A binder at this site must suit a surface crowded with lysines and acidic side chains, where a few aromatic and aliphatic residues offer the main nonpolar footholds. The target is a thioredoxin-type thiol reductase from Mesonia, possibly a single domain of it, and the binder is a nanobody. Every structure and binding outcome here is computed, and none is measured.

Target sequence: MKINNLKSIKFSFLLFFLVNLYTLAQEKNPTADKNHTGLITQEDFRTGSTADWFIKAYDAYKPKKKVLKEIKKPIKKYHIKVFMGTWCPDSRREVPKLLKLLDDVNFKEKNLEIYSMDRSKSTENDYEEGLDIQRVPTIIFFDKNGKEVNRFVEFPQKTLEKDILKIVTEQPYKNVYAE

Starting nanobody: QVQLQESGGGLVMTGGSLRLSCAVSGRTFTNGAFAWFRQAPGKEREFVSGMGSNSGRTYSADSVKDRFTISRDKTKNTVYLQMNSLKPEDTAVYYCAASPIFMLRGYADPDNYDYWGQGTQVTVSS

Predicted starting complex, target first:
């Protein structure tokens, strides 16, 4: 009986030890449900606490197909940087729409970077420095030479796709805060 | 036409210091990136240190991050690599590289840099 009790005690310690390791891992590695800061991808939006509002807004967005057809070729020459806050209602509205639009025109992911900012509009690594990010979302379009061509800020003048069309075809465009 | 020209290489003793310079001409890189890569004989070119052109933020390989510092003088359009506590394994040809736009994804990938210098030899003797 002592041998069986010793084996039972060792099994209970192993199970108790494994449970404690699990709880320590949970504390040391916080869940993906926290609002992100820094570089973020579409997959990150779809797999954490952001998923419900992201997928809903992404799927609900129905951009005009004629406008997307006009965007598809000229947008290819741009690099796009997006500054947003997962806490920000305007970002939650516009960023899923942007990603839907870019998917629909087959925009290459390597030319897109999305930065999640804290409420003070900073990132851990100062990726916003020199770009004058006053509001979120801000979507900046750079040509292949790294020159900023234009930016979308917070909400559209008309619609997201119509504003982007003007930007990528270099038509006169002022975001709602310009001048 | 963009040109990058490295200088400041040479022979230095273990534990010594050296500063490399990279003169950049032909354009300004307002939203771009600069990096130093190195290549030892028989090895692939590897990332050493890099920075965006409009930020003070720098990135360095783990093997050098406490010893090497990249910097830039915008007035002279020159990129530097300050190398301290040099070791024989730092012996390599050092290359300056530039890209028109900084992208965080792939800053250490040489394929993301459009412009390259000719390289400067650094030899660290024991």
């Amino acid at each position: 009986m002592k041998i069986n009790n010793l084996k039972s005690i060792k099994f209970s310690f192993l199970l108790f030890f494994l449970v404690n390791l699990y709880t320590l891992a949970q504390e040391k590695n916080p869940t993906a449900d926290k609002n992100h800061t820094g570089l973020i991808t579409q997959e990150d939006f779809r797999t954490g606490s952001t998923a419900d509002w992201f997928i809903k807004a992404y799927d609900a967005y129905k951009p005009k197909k004629k406008v997307l057809k006009e965007i598809k070729k000229p947008i290819k020459k741009y690099h796009i940087k997006v500054f947003m806050g997962t806490w920000c209602p305007d970002s939650r509205r516009e960023v899923p729409k942007l990603l839907k639009l870019l998917d629909d025109v087959n925009f290459k992911e390597k030319n897109l970077e999305i930065y999640s900012m804290d409420r003070s509009k900073s990132t851990e690594n100062d990726y916003e420095e020199g770009l004058d990010i006053q509001r979120v979302p801000t979507i900046i379009f750079f040509d292949k030479n790294g020159k900023e061509v234009n930016r979308f800020v917070e909400f559209p003048q008309k619609t997201l796709e119509k504003d982007i069309l003007k930007i990528v075809t270099e038509q006169p465009y002022k975001n709602v805060y310009a001048e | 036409q963009v040109q990058l020209q490295e200088s400041g290489g040479g022979l230095v003793m273990t534990g010594g210091s050296l500063r490399l310079s990279c003169a950049v001409s032909g354009r300004t890189f307002t939203n771009g990136a600069f990096a130093w890569f190195r290549q030892a004989p028989g090895k692939e070119r590897e990332f050493v240190s890099g920075m965006g052109s409009n930020s003070g933020r720098t990135y360095s390989a783990d093997s050098v991050k406490d010893r090497f510092t990249i910097s830039r003088d915008k007035t002279k359009n020159t990129v530097y690599l300050q190398m301290n506590s040099l070791k024989p394994e730092d012996t390599a040809v050092y290359y300056c590289a530039a890209s028109p736009i900084f992208m965080l994804r792939g800053y250490a990938d040489p394929d993301n840099y459009d412009y390259w210098g000719q390289g400067t030899q650094v030899t660290v003797s024991s």

Numbering is sequential along each chain, with no antibody scheme applied. Swapped residues always belong to the binder, and their partners to the target. Initially, the binder's CDR3 loop lies against target strand residues including His79, Lys81 and Glu113, while CDR1 reaches the target loop around Asn145 and CDR2 touches Asn125. Each variant is built on and compared with the reference, the best design so far.

The first variant has methionine in place of Arg27, glycine in place of Tyr59 and isoleucine in place of Pro100. Arg27 hydrogen-bonds to the backbone of target Asn145, Pro100 rests against that residue, and Tyr59 grazes target Tyr127. The variant ranks far worse and has no reliable bound structure. A lost hydrogen bond or looser loops could be responsible, but the swaps cannot be separated.

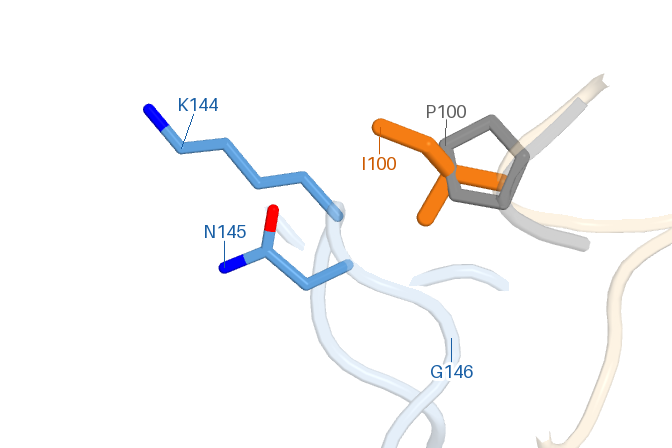
Isoleucine (orange) in place of Pro100 (gray), overlaid on the reference pose beside target Lys144, Asn145 and Gly146 (blue). These views use one predicted model apiece and draw its polar contacts as dashes; only those that persist from model to model count as bonds in the text.

Valine in place of Tyr59 alters only that marginal contact with target Tyr127. This swap is predicted to diminish binding sharply, leaving the pose uncertain. So faint a contact does not explain the result, and the ring may instead support the binder's own loops.

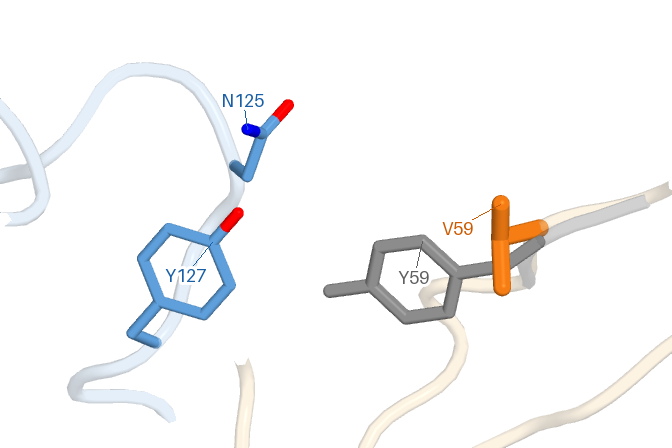
Valine in place of Tyr59, overlaid on the reference pose near target Asn125 and Tyr127.

Arginine in place of Asn54 lengthens a CDR2 residue that just brushes target Glu129, Gly130 and Leu131. The variant ranks better and becomes the reference. Arg54 lies against that stretch and hydrogen-bonds to the backbone of Tyr127 and Glu129. Its reach and hydrogen-bond donors probably outweigh the nearby positive charge of target Lys81.

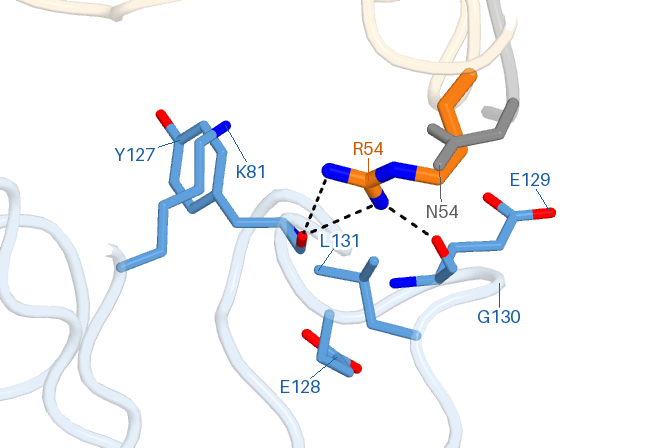
Arginine in place of Asn54, with target Lys81 and the stretch from Tyr127 to Leu131.

In CDR3, tyrosine in place of Met103 changes a side chain nestled against target His79, Asn111, Leu112 and Glu113. A much weaker binder is expected, and no dependable pose emerges. With the loops as they stand in this reference, a rigid ring may fit less readily than flexible methionine.

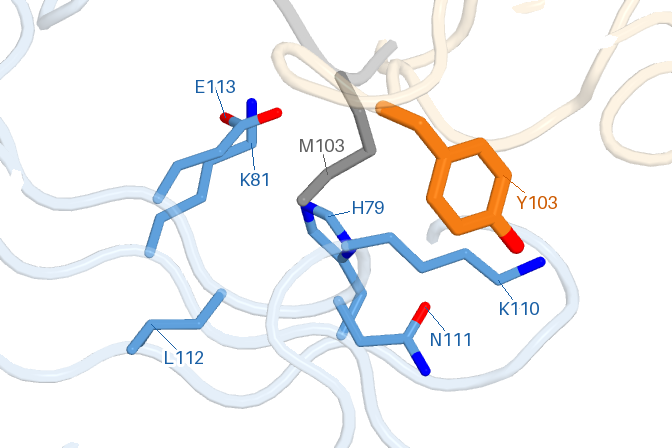
Tyrosine in place of Met103, among target His79, Lys81 and Lys110 to Glu113.

Lysine in place of Arg54 keeps the charge of the residue that bonds to the backbone of target Tyr127 and Glu129. It ranks far worse, with no settled placement on the target. Positive charge alone seems insufficient, perhaps because lysine lacks arginine's flat, hydrogen-bonding guanidinium group while still facing target Lys81.

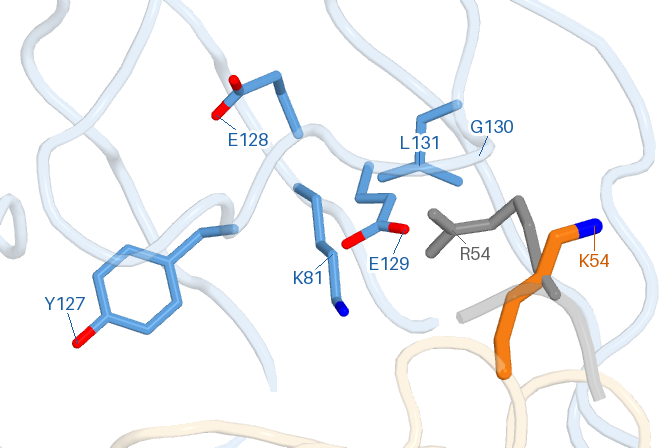
Lysine in place of Arg54, near target Lys81 and Tyr127 to Leu131.

Another variant has phenylalanine in place of Met103, proline in place of Leu104 and aspartate in place of Arg105. Met103 sits by target His79 and Leu104 by Leu39 and Tyr127, while Arg105 forms a salt bridge with Glu109. The backbones of Leu104 and Arg105 both bond to target Glu113. The combination is predicted to diminish binding greatly, and its pose is unresolved. Proline lacks a backbone NH and aspartate could repel the glutamates, though no single cause is isolated.

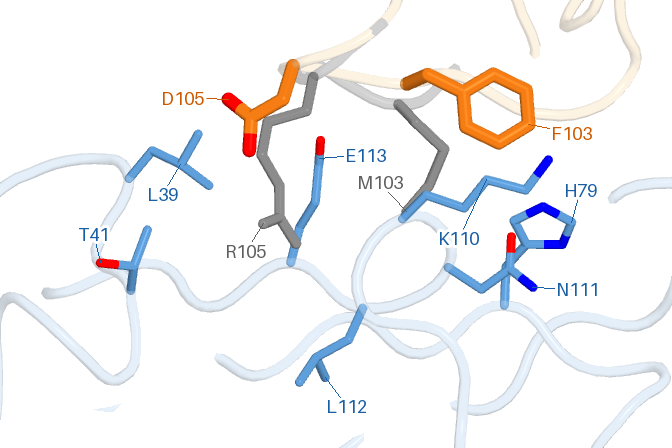
Aspartate in place of Arg105 and phenylalanine in place of Met103, overlaid on the reference pose near target Leu39, His79 and Lys110 to Glu113.

Leucine goes in place of both Asn31 and Arg105. Asn31 touches target Phe142 and bonds to the Gly146 backbone, and Arg105 pairs with Glu109. This variant is expected to be a far weaker binder, with no trustworthy pose. Leucine's side chain can supply neither polar interaction, so either loss could matter.

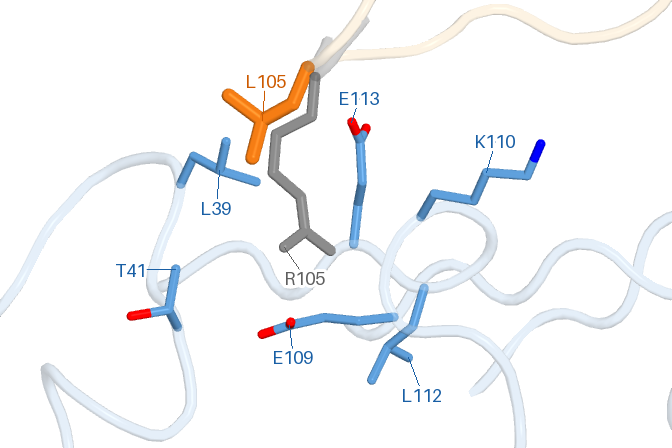
Leucine in place of Arg105, overlaid on the reference pose near target Leu39, Glu109 and Glu113.

Proline in place of Ile101 changes the residue lying against target His79 and Phe142. The ranking is far worse, and the bound arrangement is unclear. Proline probably covers less of this surface and, directly after Pro100, may distort CDR3.

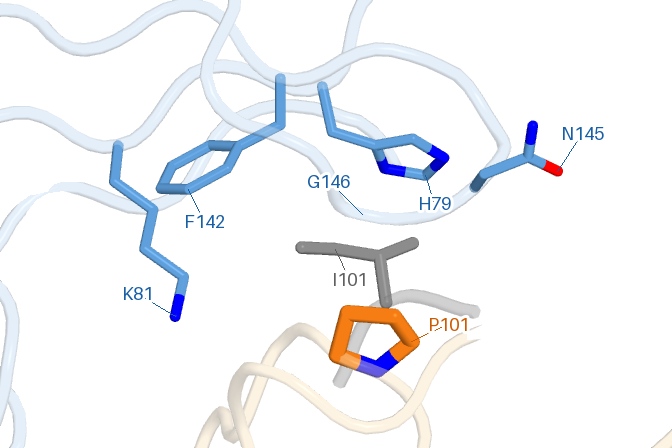
Proline in place of Ile101, near target His79, Lys81 and Phe142.

Alanine in place of Leu104 trims a side chain that touches target Leu39 and Tyr127. The swap is predicted to boost binding and is carried forward. Ala104 retains the Tyr127 contact and the backbone bond to Glu113, while binder Arg105 now meets Leu39. A smaller residue may let the loop settle more comfortably against the strand.

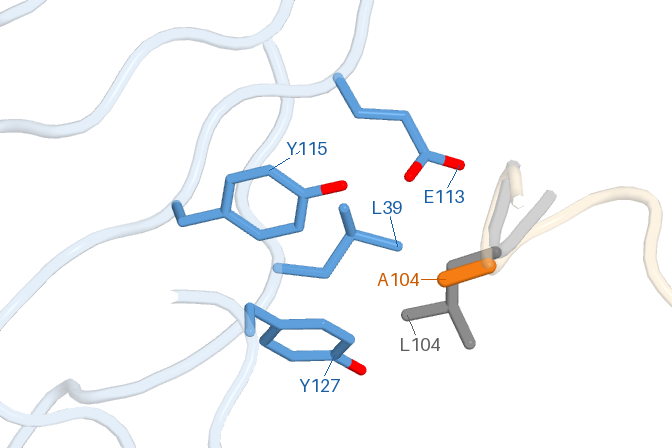
Alanine in place of Leu104, with target Leu39, Glu113, Tyr115 and Tyr127.

With leucine in place of Pro100, which rests on target Asn145, the design ranks about the same, and the reference stands. Leucine touches Asn145 too, although binder Ile101 loses a contact with target Lys81. Proline's ring appears dispensable here, and extra nonpolar bulk brings no evident gain.

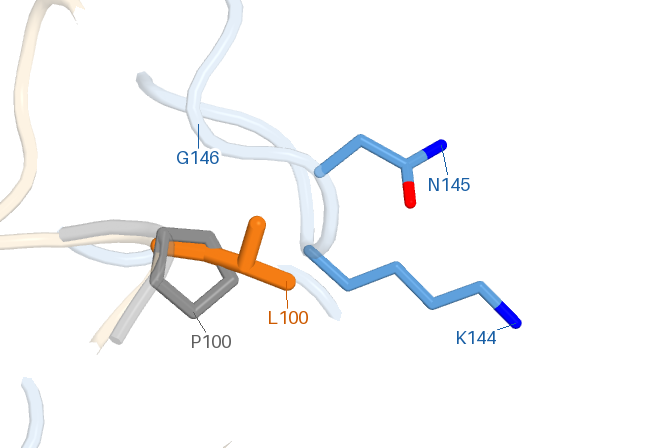
Leucine in place of Pro100, beside target Lys144, Asn145 and Gly146.

Serine in place of Gly56 comes with glutamate in place of Asp111, and neither original residue makes steady contact with the target. The variant is expected to be a stronger binder, and both swaps enter the reference. Ser56 only skims target Glu129 and Glu111 makes no steady contact, but binder Ser55 gains a hydrogen bond to Glu129. Meanwhile, Arg54 stops lying against Glu129 and Arg105 leaves Leu39. The benefit may be indirect, through a shift in CDR2, and cannot be assigned to either swap.

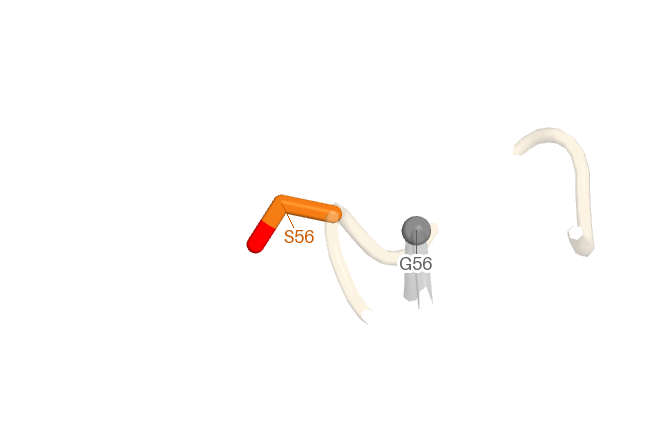
Serine in place of Gly56, with no target residue close enough to be drawn.

The next variant has proline in place of Gly52, tyrosine in place of Met103 and lysine in place of Tyr107. Only Met103 steadily touches the target, at His79 and Asn111 to Glu113. Together the swaps are predicted to boost binding, and all are kept. Tyr103 lies against target His79 and Lys110, while Pro52 and Lys107 stay off the interface. Binder Asn112 gains a hydrogen bond to Lys110, Ala104 reaches Tyr115, and Ile101 trades Lys81 and Phe142 for Lys144. The same tyrosine ranked far worse alone, so its accompanying swaps or those adopted since probably change how the ring is presented.

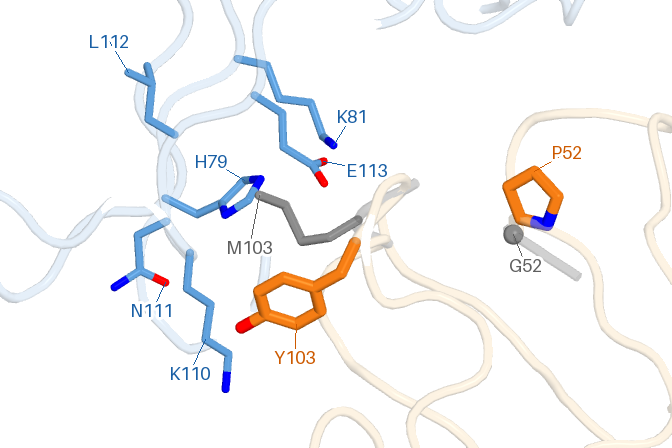
Tyrosine in place of Met103 and proline in place of Gly52, with target His79, Lys81 and Lys110 to Glu113.

Glutamate in place of Arg54 reverses the charge of a residue that now touches target Gly130 and Leu131 and bonds to the Gly130 backbone. It ranks worse. Glu54 makes no steady contact, and binder Arg57 loses its hold on target Glu124 and Asn125. A carboxylate cannot donate a hydrogen bond and is probably unwelcome beside this acidic loop.

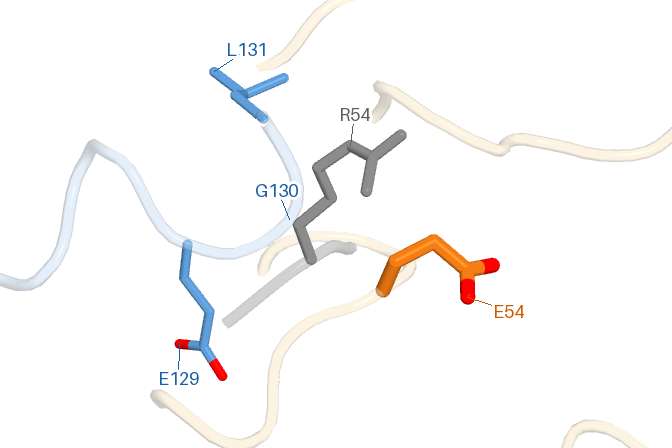
Glutamate in place of Arg54, near target Glu129, Gly130 and Leu131.

Serine in place of Asn31 and lysine in place of Ser55 alter the residues that hydrogen-bond to target Gly146 and Glu129, respectively. A much weaker binder is expected. Ser31 still touches Phe142 but loses the Gly146 bond, Lys55 hardly reaches Glu129 despite its opposite charge, and binder Arg57 no longer lies against target Asp126. Both positions may need a side chain of the right length, though their shares of the loss are unknown.

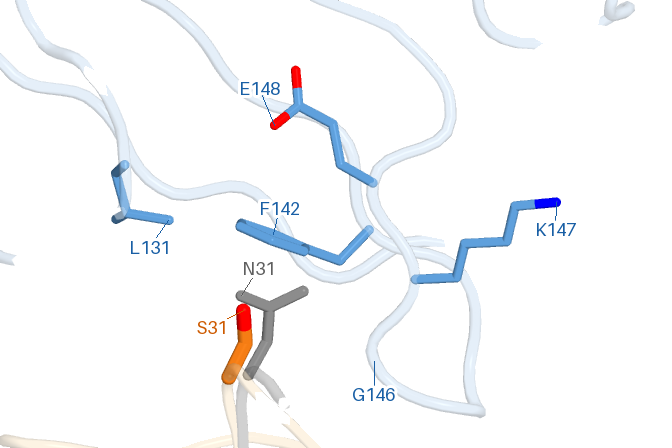
Serine in place of Asn31, near target Phe142 and Gly146 to Glu148.

A further variant carries glycine in place of Ser55, leucine in place of Ile101 and tyrosine in place of Phe102. Ser55 bonds to target Glu129, Ile101 touches His79 and Lys144, and Phe102 rests on Tyr127 while its backbone bonds to Lys81. The set is predicted to diminish binding markedly. Gly55 loses the Glu129 bond, Leu101 keeps His79 but shifts to Phe142 and Gly146, and Tyr102 keeps its backbone bond but leaves Tyr127. Binder Arg54 and Arg57 also shed contacts, suggesting a broader disturbance that cannot be traced to one swap.

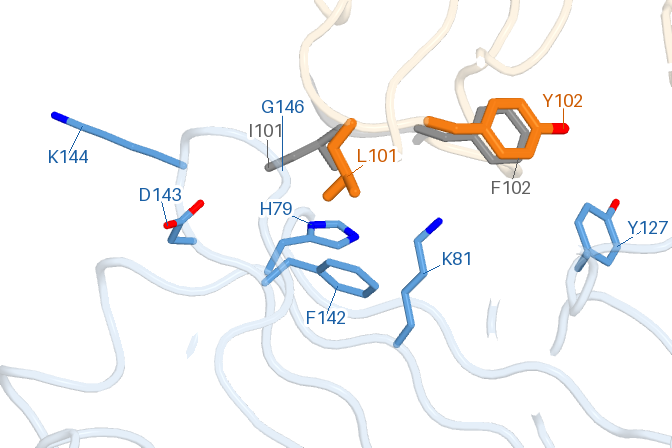
Leucine in place of Ile101 and tyrosine in place of Phe102, near target His79, Lys81, Tyr127 and Phe142.

Aspartate in place of Ser56 is combined with leucine in place of Ala104. Ser56 skims target Glu129, and Ala104 touches Leu39, Tyr115 and Tyr127 while bonding to Glu113. The variant ranks far worse. Leu104 keeps those partners and binder Arg105 regains its salt bridge with Glu109, but Asp56 makes no steady contact. Binder Ser55 lets go of Glu129, and Arg57 loses contacts with Glu124 and Asp126. Repulsion from the acidic loop is plausible, although leucine also ranked below alanine earlier and may contribute.

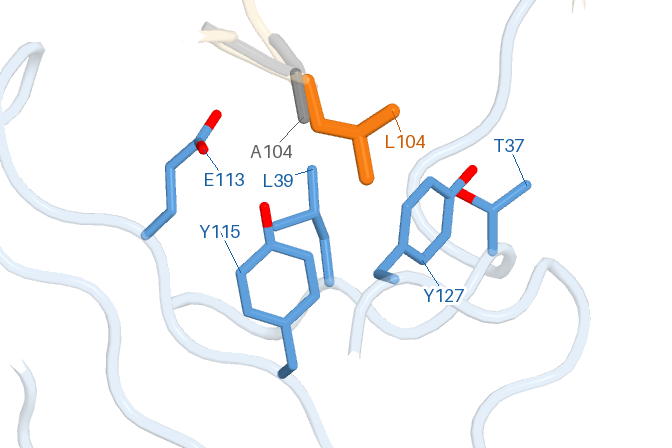
Leucine in place of Ala104, with target Thr37, Leu39, Glu113, Tyr115 and Tyr127.

The best design overall therefore carries the swaps to Pro52, Arg54, Ser56, Tyr103, Ala104, Lys107 and Glu111. It ranks far better than the start, and its interface is predicted with confidence.

Final nanobody: QVQLQESGGGLVMTGGSLRLSCAVSGRTFTNGAFAWFRQAPGKEREFVSGMPSRSSRTYSADSVKDRFTISRDKTKNTVYLQMNSLKPEDTAVYYCAASPIFYARGKADPENYDYWGQGTQVTVSS

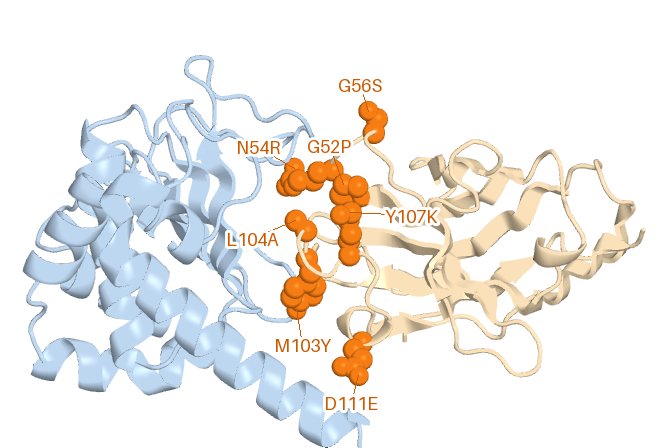
The final complex, with the target in pale blue, the binder in pale orange and side chains that differ from the start as orange spheres.

The predictions favor a CDR3 whose backbone hydrogen-bonds to target Lys81 and Glu113. Around those bonds, binder Ile101 covers His79, Phe102 rests on Tyr127, a small residue at 104 sits by Leu39 and Tyr115, and Arg105 reaches the backbone of Glu109 and Leu112. Position 103 takes methionine or, given suitable surroundings, tyrosine against His79. Toward the target's acidic loop from Glu124 to Leu131, the favored binder residues are hydrogen-bond donors: Arg54, Ser55 and Arg57. In CDR1, Arg27 and Asn31 bond to the backbone of target Asn145 and Gly146, though neither was swapped alone.

The predictions argue against lysine or glutamate at binder position 54, proline at 101, and losing the Tyr59 ring despite its slight contact. Less directly, they discourage acidic residues at 56 and 105, and removal of the polar contacts at 31 and 55.